# A helical minibinder against a CdiI immunity protein domain

The target was a bacterial protein containing a CdiI immunity domain, and the sequence used may represent only part of that protein.

Target sequence: MNEHNDIDGGEESPRALTYWWCAGFGDTLIWSRLDVLDSGIAEVFGATGEYLRYDDENAARMALLDAEFREFDGLDEDDAAVMGFDLDSMDVPRGDSDEELLPRMVHKIARGLG

Starting minibinder, 79 residues: SAAAARRMADDFVIVIFLVEEAIKENGKISEKEIQEILESIRKDAKELLSKLPGVSEKRKREFIKELLKEAERVLREAQ

Co-folded model of the target and the binder:
Amino acid sequence: MNEHNDIDGGEESPRALTYWWCAGFGDTLIWSRLDVLDSGIAEVFGATGEYLRYDDENAARMALLDAEFREFDGLDEDDAAVMGFDLDSMDVPRGDSDEELLPRMVHKIARGLG
Amino acid sequence: SAAAARRMADDFVIVIFLVEEAIKENGKISEKEIQEILESIRKDAKELLSKLPGVSEKRKREFIKELLKEAERVLREAQ
């Protein structure tokens, strides 16, 4: 009985909207991807490789904010500076699959030696 | 809280990434370099934890110890 396993990843449920979120640790940037599915369910793909599901987009956004992540599209230069980074040095991960994305969801940004 | 636990799990991923980058850049890592890397991680973790609401000082100290223990383990395995 595998009814909760009927959902095949990604390719059977095209994402409606994708939003990238980021957080800092010293000179290292970590990313999470928020996907809002056609059903209204929100899903967060993190650098651990886990997917966390939320009832809706707002619930996922609240969880990300509580974990000190910030939405990348909403950042300006002052926000990035508070995080300790230059906005121009922050690049959203790129890849053709989640397996390709995963190792790119953590990277160093040059901010000078501490 | 669930949010704090999520962020702490992400911080372990970051630390292992930093250790692996140091190994890749240096090949063999000296005892001095190990201590420098561990101190840098300690400083960054303390700064981050000062910003996380709802985490006790005891939990913060335990987290830093766990983080440094794992980082040191990986660094010494690469010697």

The site spanned strands of the target bearing F25, T28, I30 and V106 to K108, together with loop residues A47 and T48 and helix residues D66 and A67. The binder met it mainly through helix 1, while helix 2 also reached target F25. All structures and binding outcomes here came from computation, and none from measurement. Each mutant was compared with the parent sequence, the best design up to that point.

## 1. A3K

Binder A3, near the start of helix 1, rested against target D66. With lysine there, the mutant ranked lower. No binding mode could be assigned reliably, and the long side chain may have fitted poorly where a methyl group had sufficed.

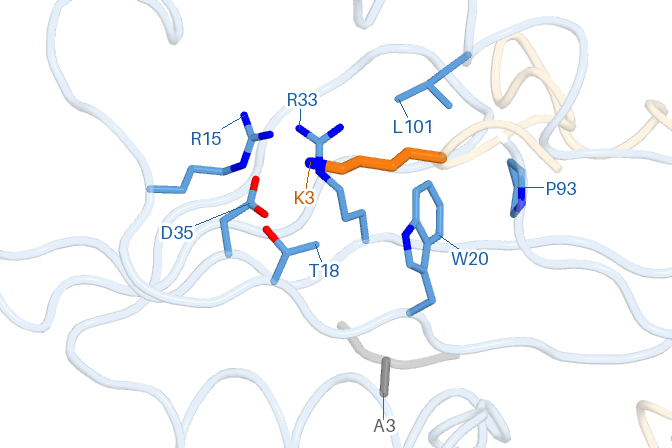
A3K overlaid on the parent's pose, with the old side chain in gray, the new one in orange and target residues including W20, R33 and D35 in blue. These views use one predicted model apiece and draw its polar contacts as dashes; some don't hold up in repeat predictions, and the text doesn't count them.

## 2. I41M+D44V

In binder helix 2, I41 grazed target F25 and D44 lay against it. Replacing both was expected to reduce affinity. The modelled complex was uncertain, and the effects of the two edits could not be separated.

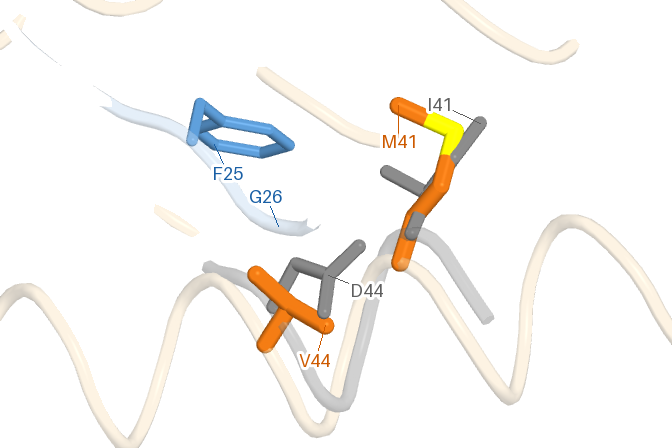
I41M+D44V overlaid on the parent's pose, beside target F25 and G26.

## 3. L18N

Binder L18, in helix 1, touched target F25 and K108. The asparagine mutant ranked lower and could not be placed with confidence. In this background, the nonpolar surface of leucine may have helped to seat the helix.

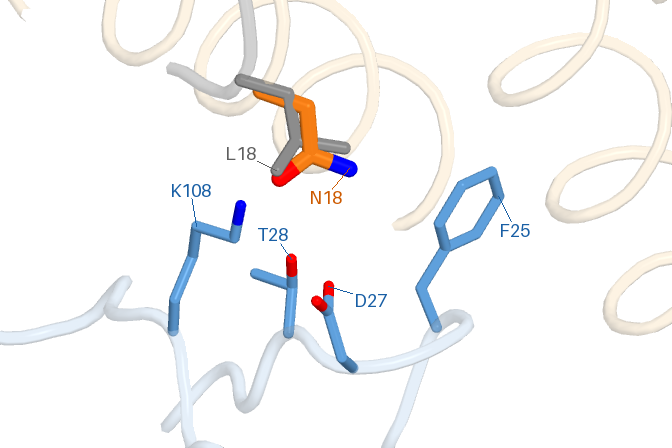
L18N overlaid on the parent's pose, with target F25, D27, T28 and K108.

## 4. D10S

Binder D10 sat against target I30 from helix 1. Shortening it to serine was expected to reduce affinity. No dependable pose emerged, possibly because serine lacked the reach or the charge of aspartate.

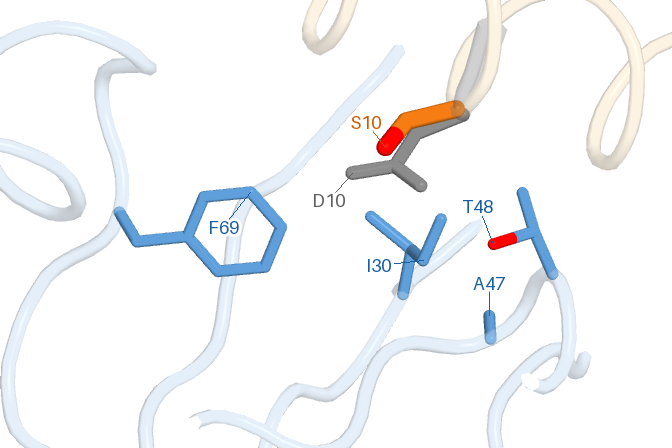
D10S with target I30, A47, T48 and F69.

## 5. R7S+L18N

In helix 1, binder R7 hydrogen-bonded to the backbone of target G24 and A67, while binder L18 contacted target F25 and K108. The double mutant ranked lower, and its placement was unresolved. Since L18N alone had also lowered the rank, the cost of R7S remained unknown.

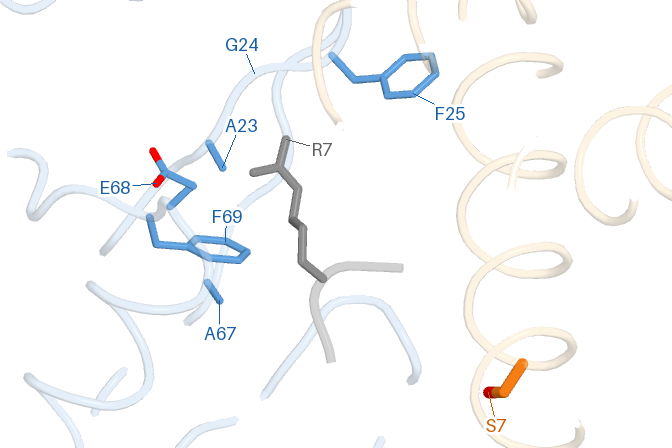
R7S overlaid on the parent's pose, near target G24, F25, A67 and E68.

## 6. I14V

Binder I14, in the middle of helix 1, faced target F25, T28 and I30. The valine mutant ranked far higher and became the parent sequence. V14 kept those contacts and added target V106, while binder R6 gained contact with target L52. Valine is also branched and nonpolar but has one carbon fewer, which probably let the helix settle better against the strands.

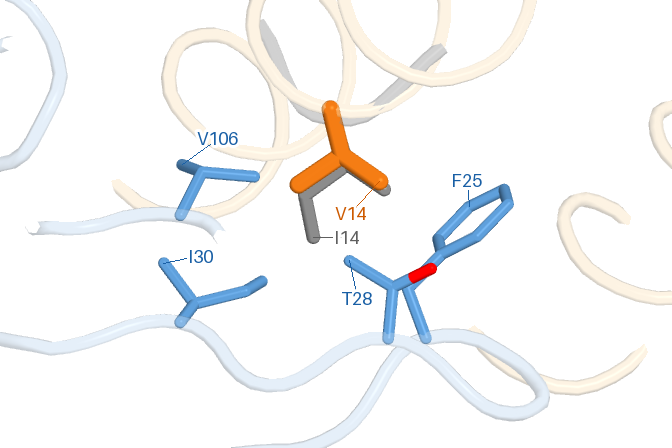
I14V with target F25, T28, I30 and V106.

## 7. R6W

Binder R6, in helix 1, hydrogen-bonded to target S32 and leaned on target V44 and L52. Tryptophan was expected to reduce affinity greatly. The prediction gave no trustworthy arrangement, and a rigid ring may have been a poor substitute for a flexible, charged chain.

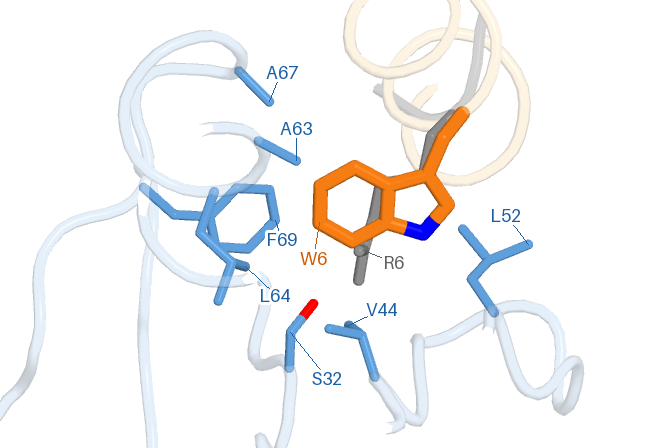
R6W among target residues including S32, V44, L52 and A67.

## 8. D44N

Binder D44 now touched target F25 and G26. Exchanging it for its neutral amide gave a mutant that ranked far lower. N44 retained only F25, and binder V14 lost target V106. The two side chains are similar in size, suggesting that the charge or hydrogen-bonding pattern of aspartate mattered.

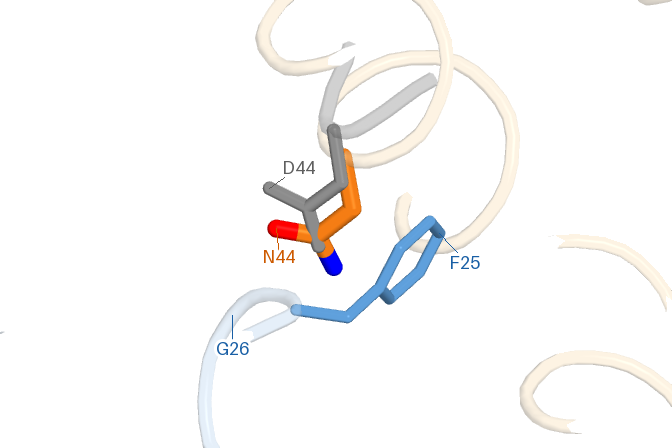
D44N beside target F25 and G26.

## 9. I41Q

Binder I41 made only glancing contact with target F25. The glutamine mutant ranked lower. Q41 engaged F25 more fully, but binder V14, V15 and L18 lost their respective contacts with target V106, F25 and K108. A polar residue here in helix 2 may have disturbed the seating of helix 1.

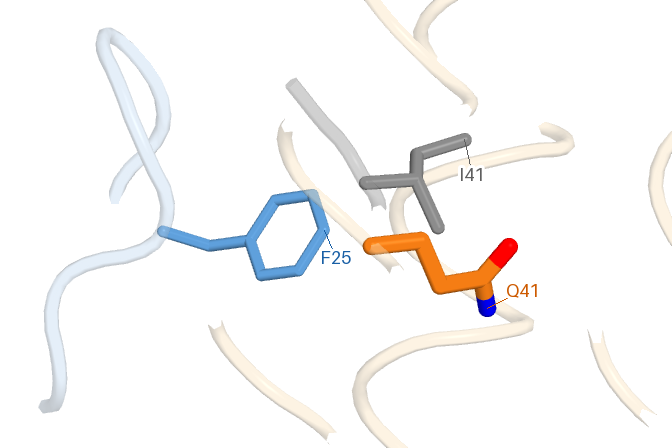
I41Q beside target F25, with the parent overlaid on the mutant's pose.

## 10. D44R

This edit reversed the charge of binder D44, next to target F25 and G26. It was expected to reduce affinity sharply. R44 formed a salt bridge with target E68 and a hydrogen bond to the backbone of target A67. However, binder E47 came close to the like-charged target E68, binder R6 lost its bond to target S32, and binder V15 and A45 left target F25. These costs apparently outweighed the gains.

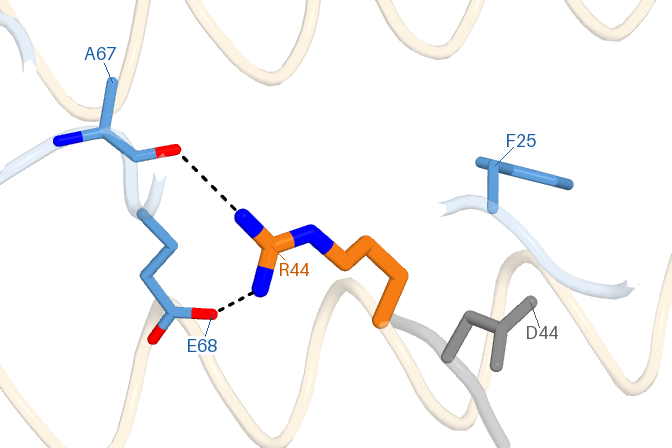
D44R with target F25, A67 and E68, the parent overlaid on the mutant's pose.

## 11. D11F

Binder D11, in helix 1, lay against target F25. Phenylalanine was expected to enhance affinity greatly, and D11F joined I14V in the parent sequence. F11 contacted the same residue, probably offering its aromatic ring a better partner than a carboxylate, which is costly to remove from water. Binder R7 gave up its hydrogen bonds to the target backbone for contacts with target F25 and E68, and binder R6 shifted from target L52 to A67.

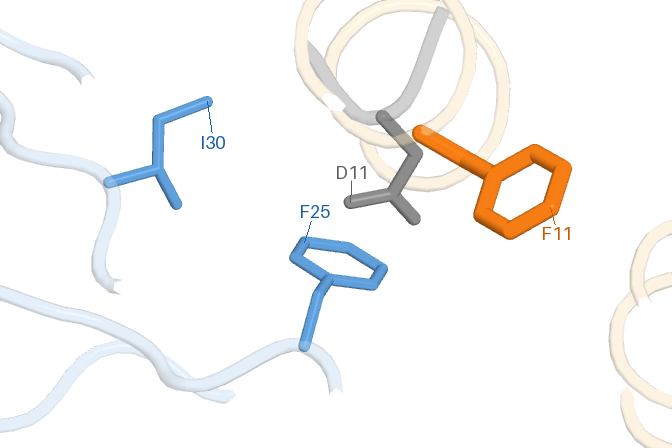
D11F with target F25 and I30.

## 12. E21W

Farther along helix 1, binder E21 touched target K108. The tryptophan mutant ranked lower. W21 still met K108 and binder V13 gained target I30, but the salt bridge from binder E25 to K108 disappeared. Removing a negative charge beside the lysine may have cost more than the ring supplied.

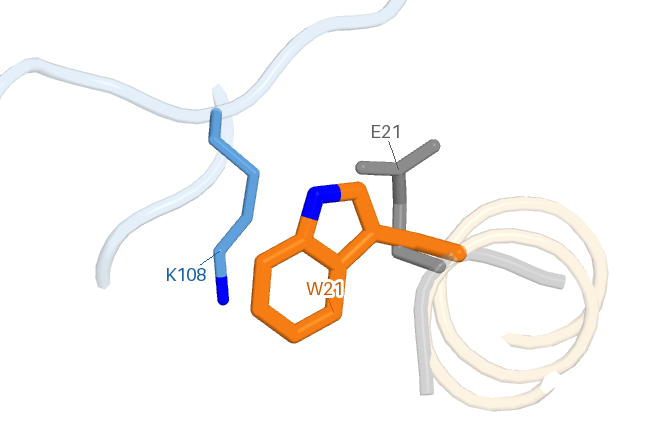
E21W beside target K108.

## 13. V14M

In the parent sequence, binder V14 nestled against target F25, T28 and I30. Methionine was expected to reduce affinity substantially, and the binder's position became uncertain. Together with the preference for valine over isoleucine, this suggested room for only a compact side chain.

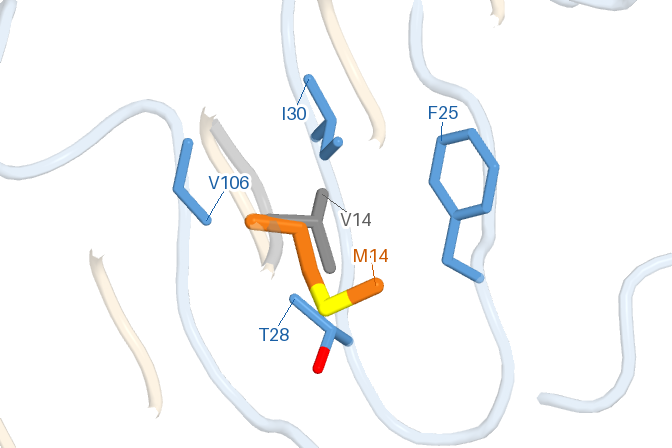
V14M with target F25, T28, I30 and V106.

## 14. F17Y

Binder F17, in helix 1, covered target T28, V106, H107 and K108. The tyrosine mutant ranked about the same, so the parent sequence kept phenylalanine. Y17 preserved these contacts and added a hydrogen bond to the backbone of K108. That bond may merely have repaid the cost of taking the hydroxyl out of water.

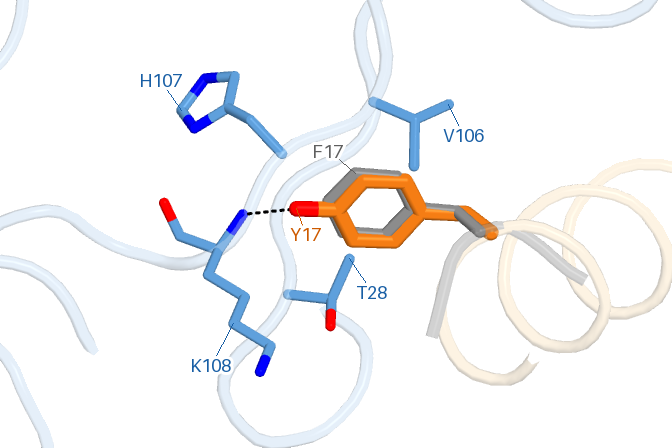
F17Y with target T28, V106, H107 and K108.

## 15. V13Y

From helix 1, binder V13 met the target loop at A47 and T48. With tyrosine in its place, the mutant ranked far lower. No reliable complex was predicted, perhaps because the ring was too large for the space beside the loop.

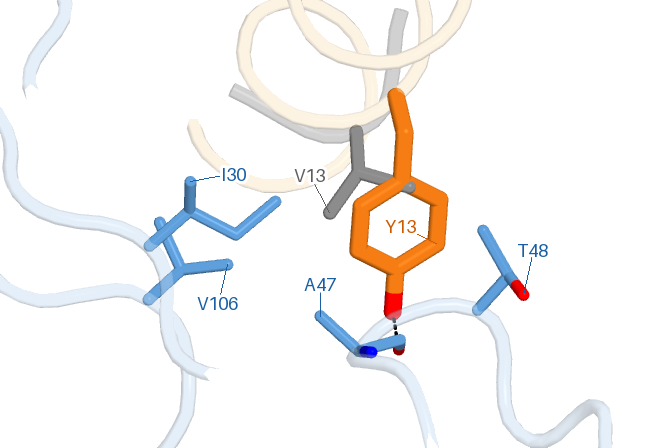
V13Y with target I30, A47, T48 and V106.

## 16. D10L

By this stage binder D10 contacted target F25, I30 and F69. Leucine was expected to reduce affinity markedly and left the binding mode undefined. The nonpolar neighbours did not explain this result. As serine had also ranked lower, the shape or charge of aspartate seemed to matter.

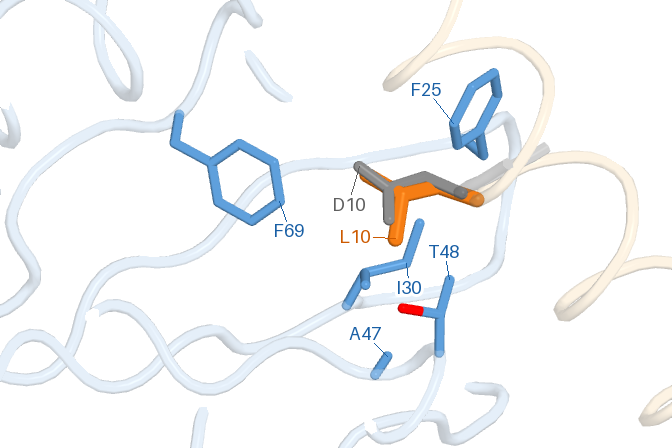
D10L with target F25, I30, A47, T48 and F69.

## 17. L18N+R61E

Binder L18 now touched only target K108, and binder R61, in helix 3, had no persistent contact with the target. The double mutant ranked higher and became the parent sequence. N18 hydrogen-bonded to target T28 and K108, while E61 likewise found no lasting partner there. Binder V13 gained target I30, and binder E25 lost its salt bridge to K108.

L18N had ranked lower in the starting background. With V14 and F11 in place and leucine no longer against target F25, position 18 may have been free to take a polar role. An indirect effect of R61E was also possible, so neither edit could be credited alone.

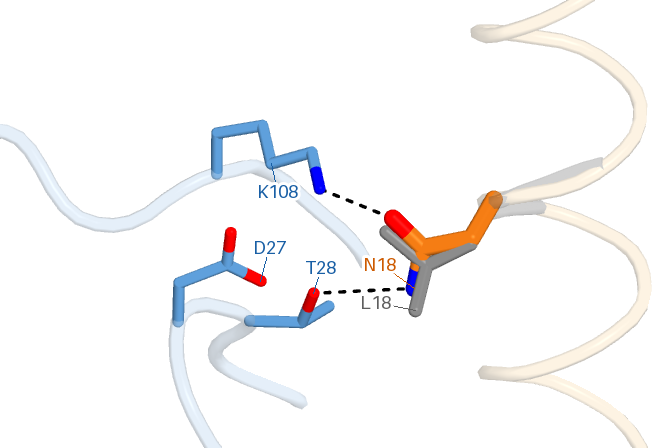
L18N with target D27, T28 and K108.

## What the target wants from a binder

The best design overall carried D11F+I14V+L18N+R61E and ranked far higher than the start.

Final sequence: SAAAARRMADFFVVVIFNVEEAIKENGKISEKEIQEILESIRKDAKELLSKLPGVSEKRKEEFIKELLKEAERVLREAQ

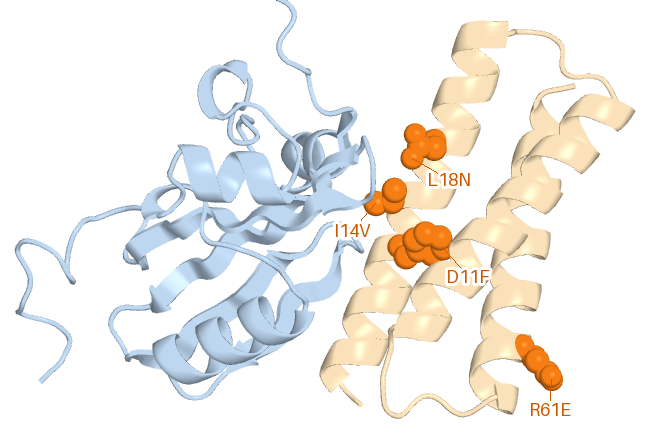
The whole final complex, with the target in pale blue, the binder in pale orange and the side chains that differ from the start as orange spheres.

The predictions favored an interface carried by one face of binder helix 1. At its centre they preferred an aromatic ring at position 11 against target F25, and a compact valine at 14 against target F25, T28 and I30. Valine at 13 suited the target loop at A47 and T48, and either phenylalanine or tyrosine at 17 suited target V106 to K108.

Around this centre, the favored binder residues were alanine at 3, arginine at 6, aspartate at 10 and 44, glutamate at 21 and isoleucine at 41. Binder R7 ended in a salt bridge with target E68, although it was never edited alone. A hydrogen-bonding asparagine at 18 was favored only alongside the other retained edits.

The predictions disfavored larger side chains at binder positions 3, 6, 13 and 14, and every tested replacement of the acids at 10, 21 and 44. An added hydrogen bond or salt bridge did not by itself ensure higher predicted affinity, which appeared to depend more on how well helix 1 fitted the target's strands.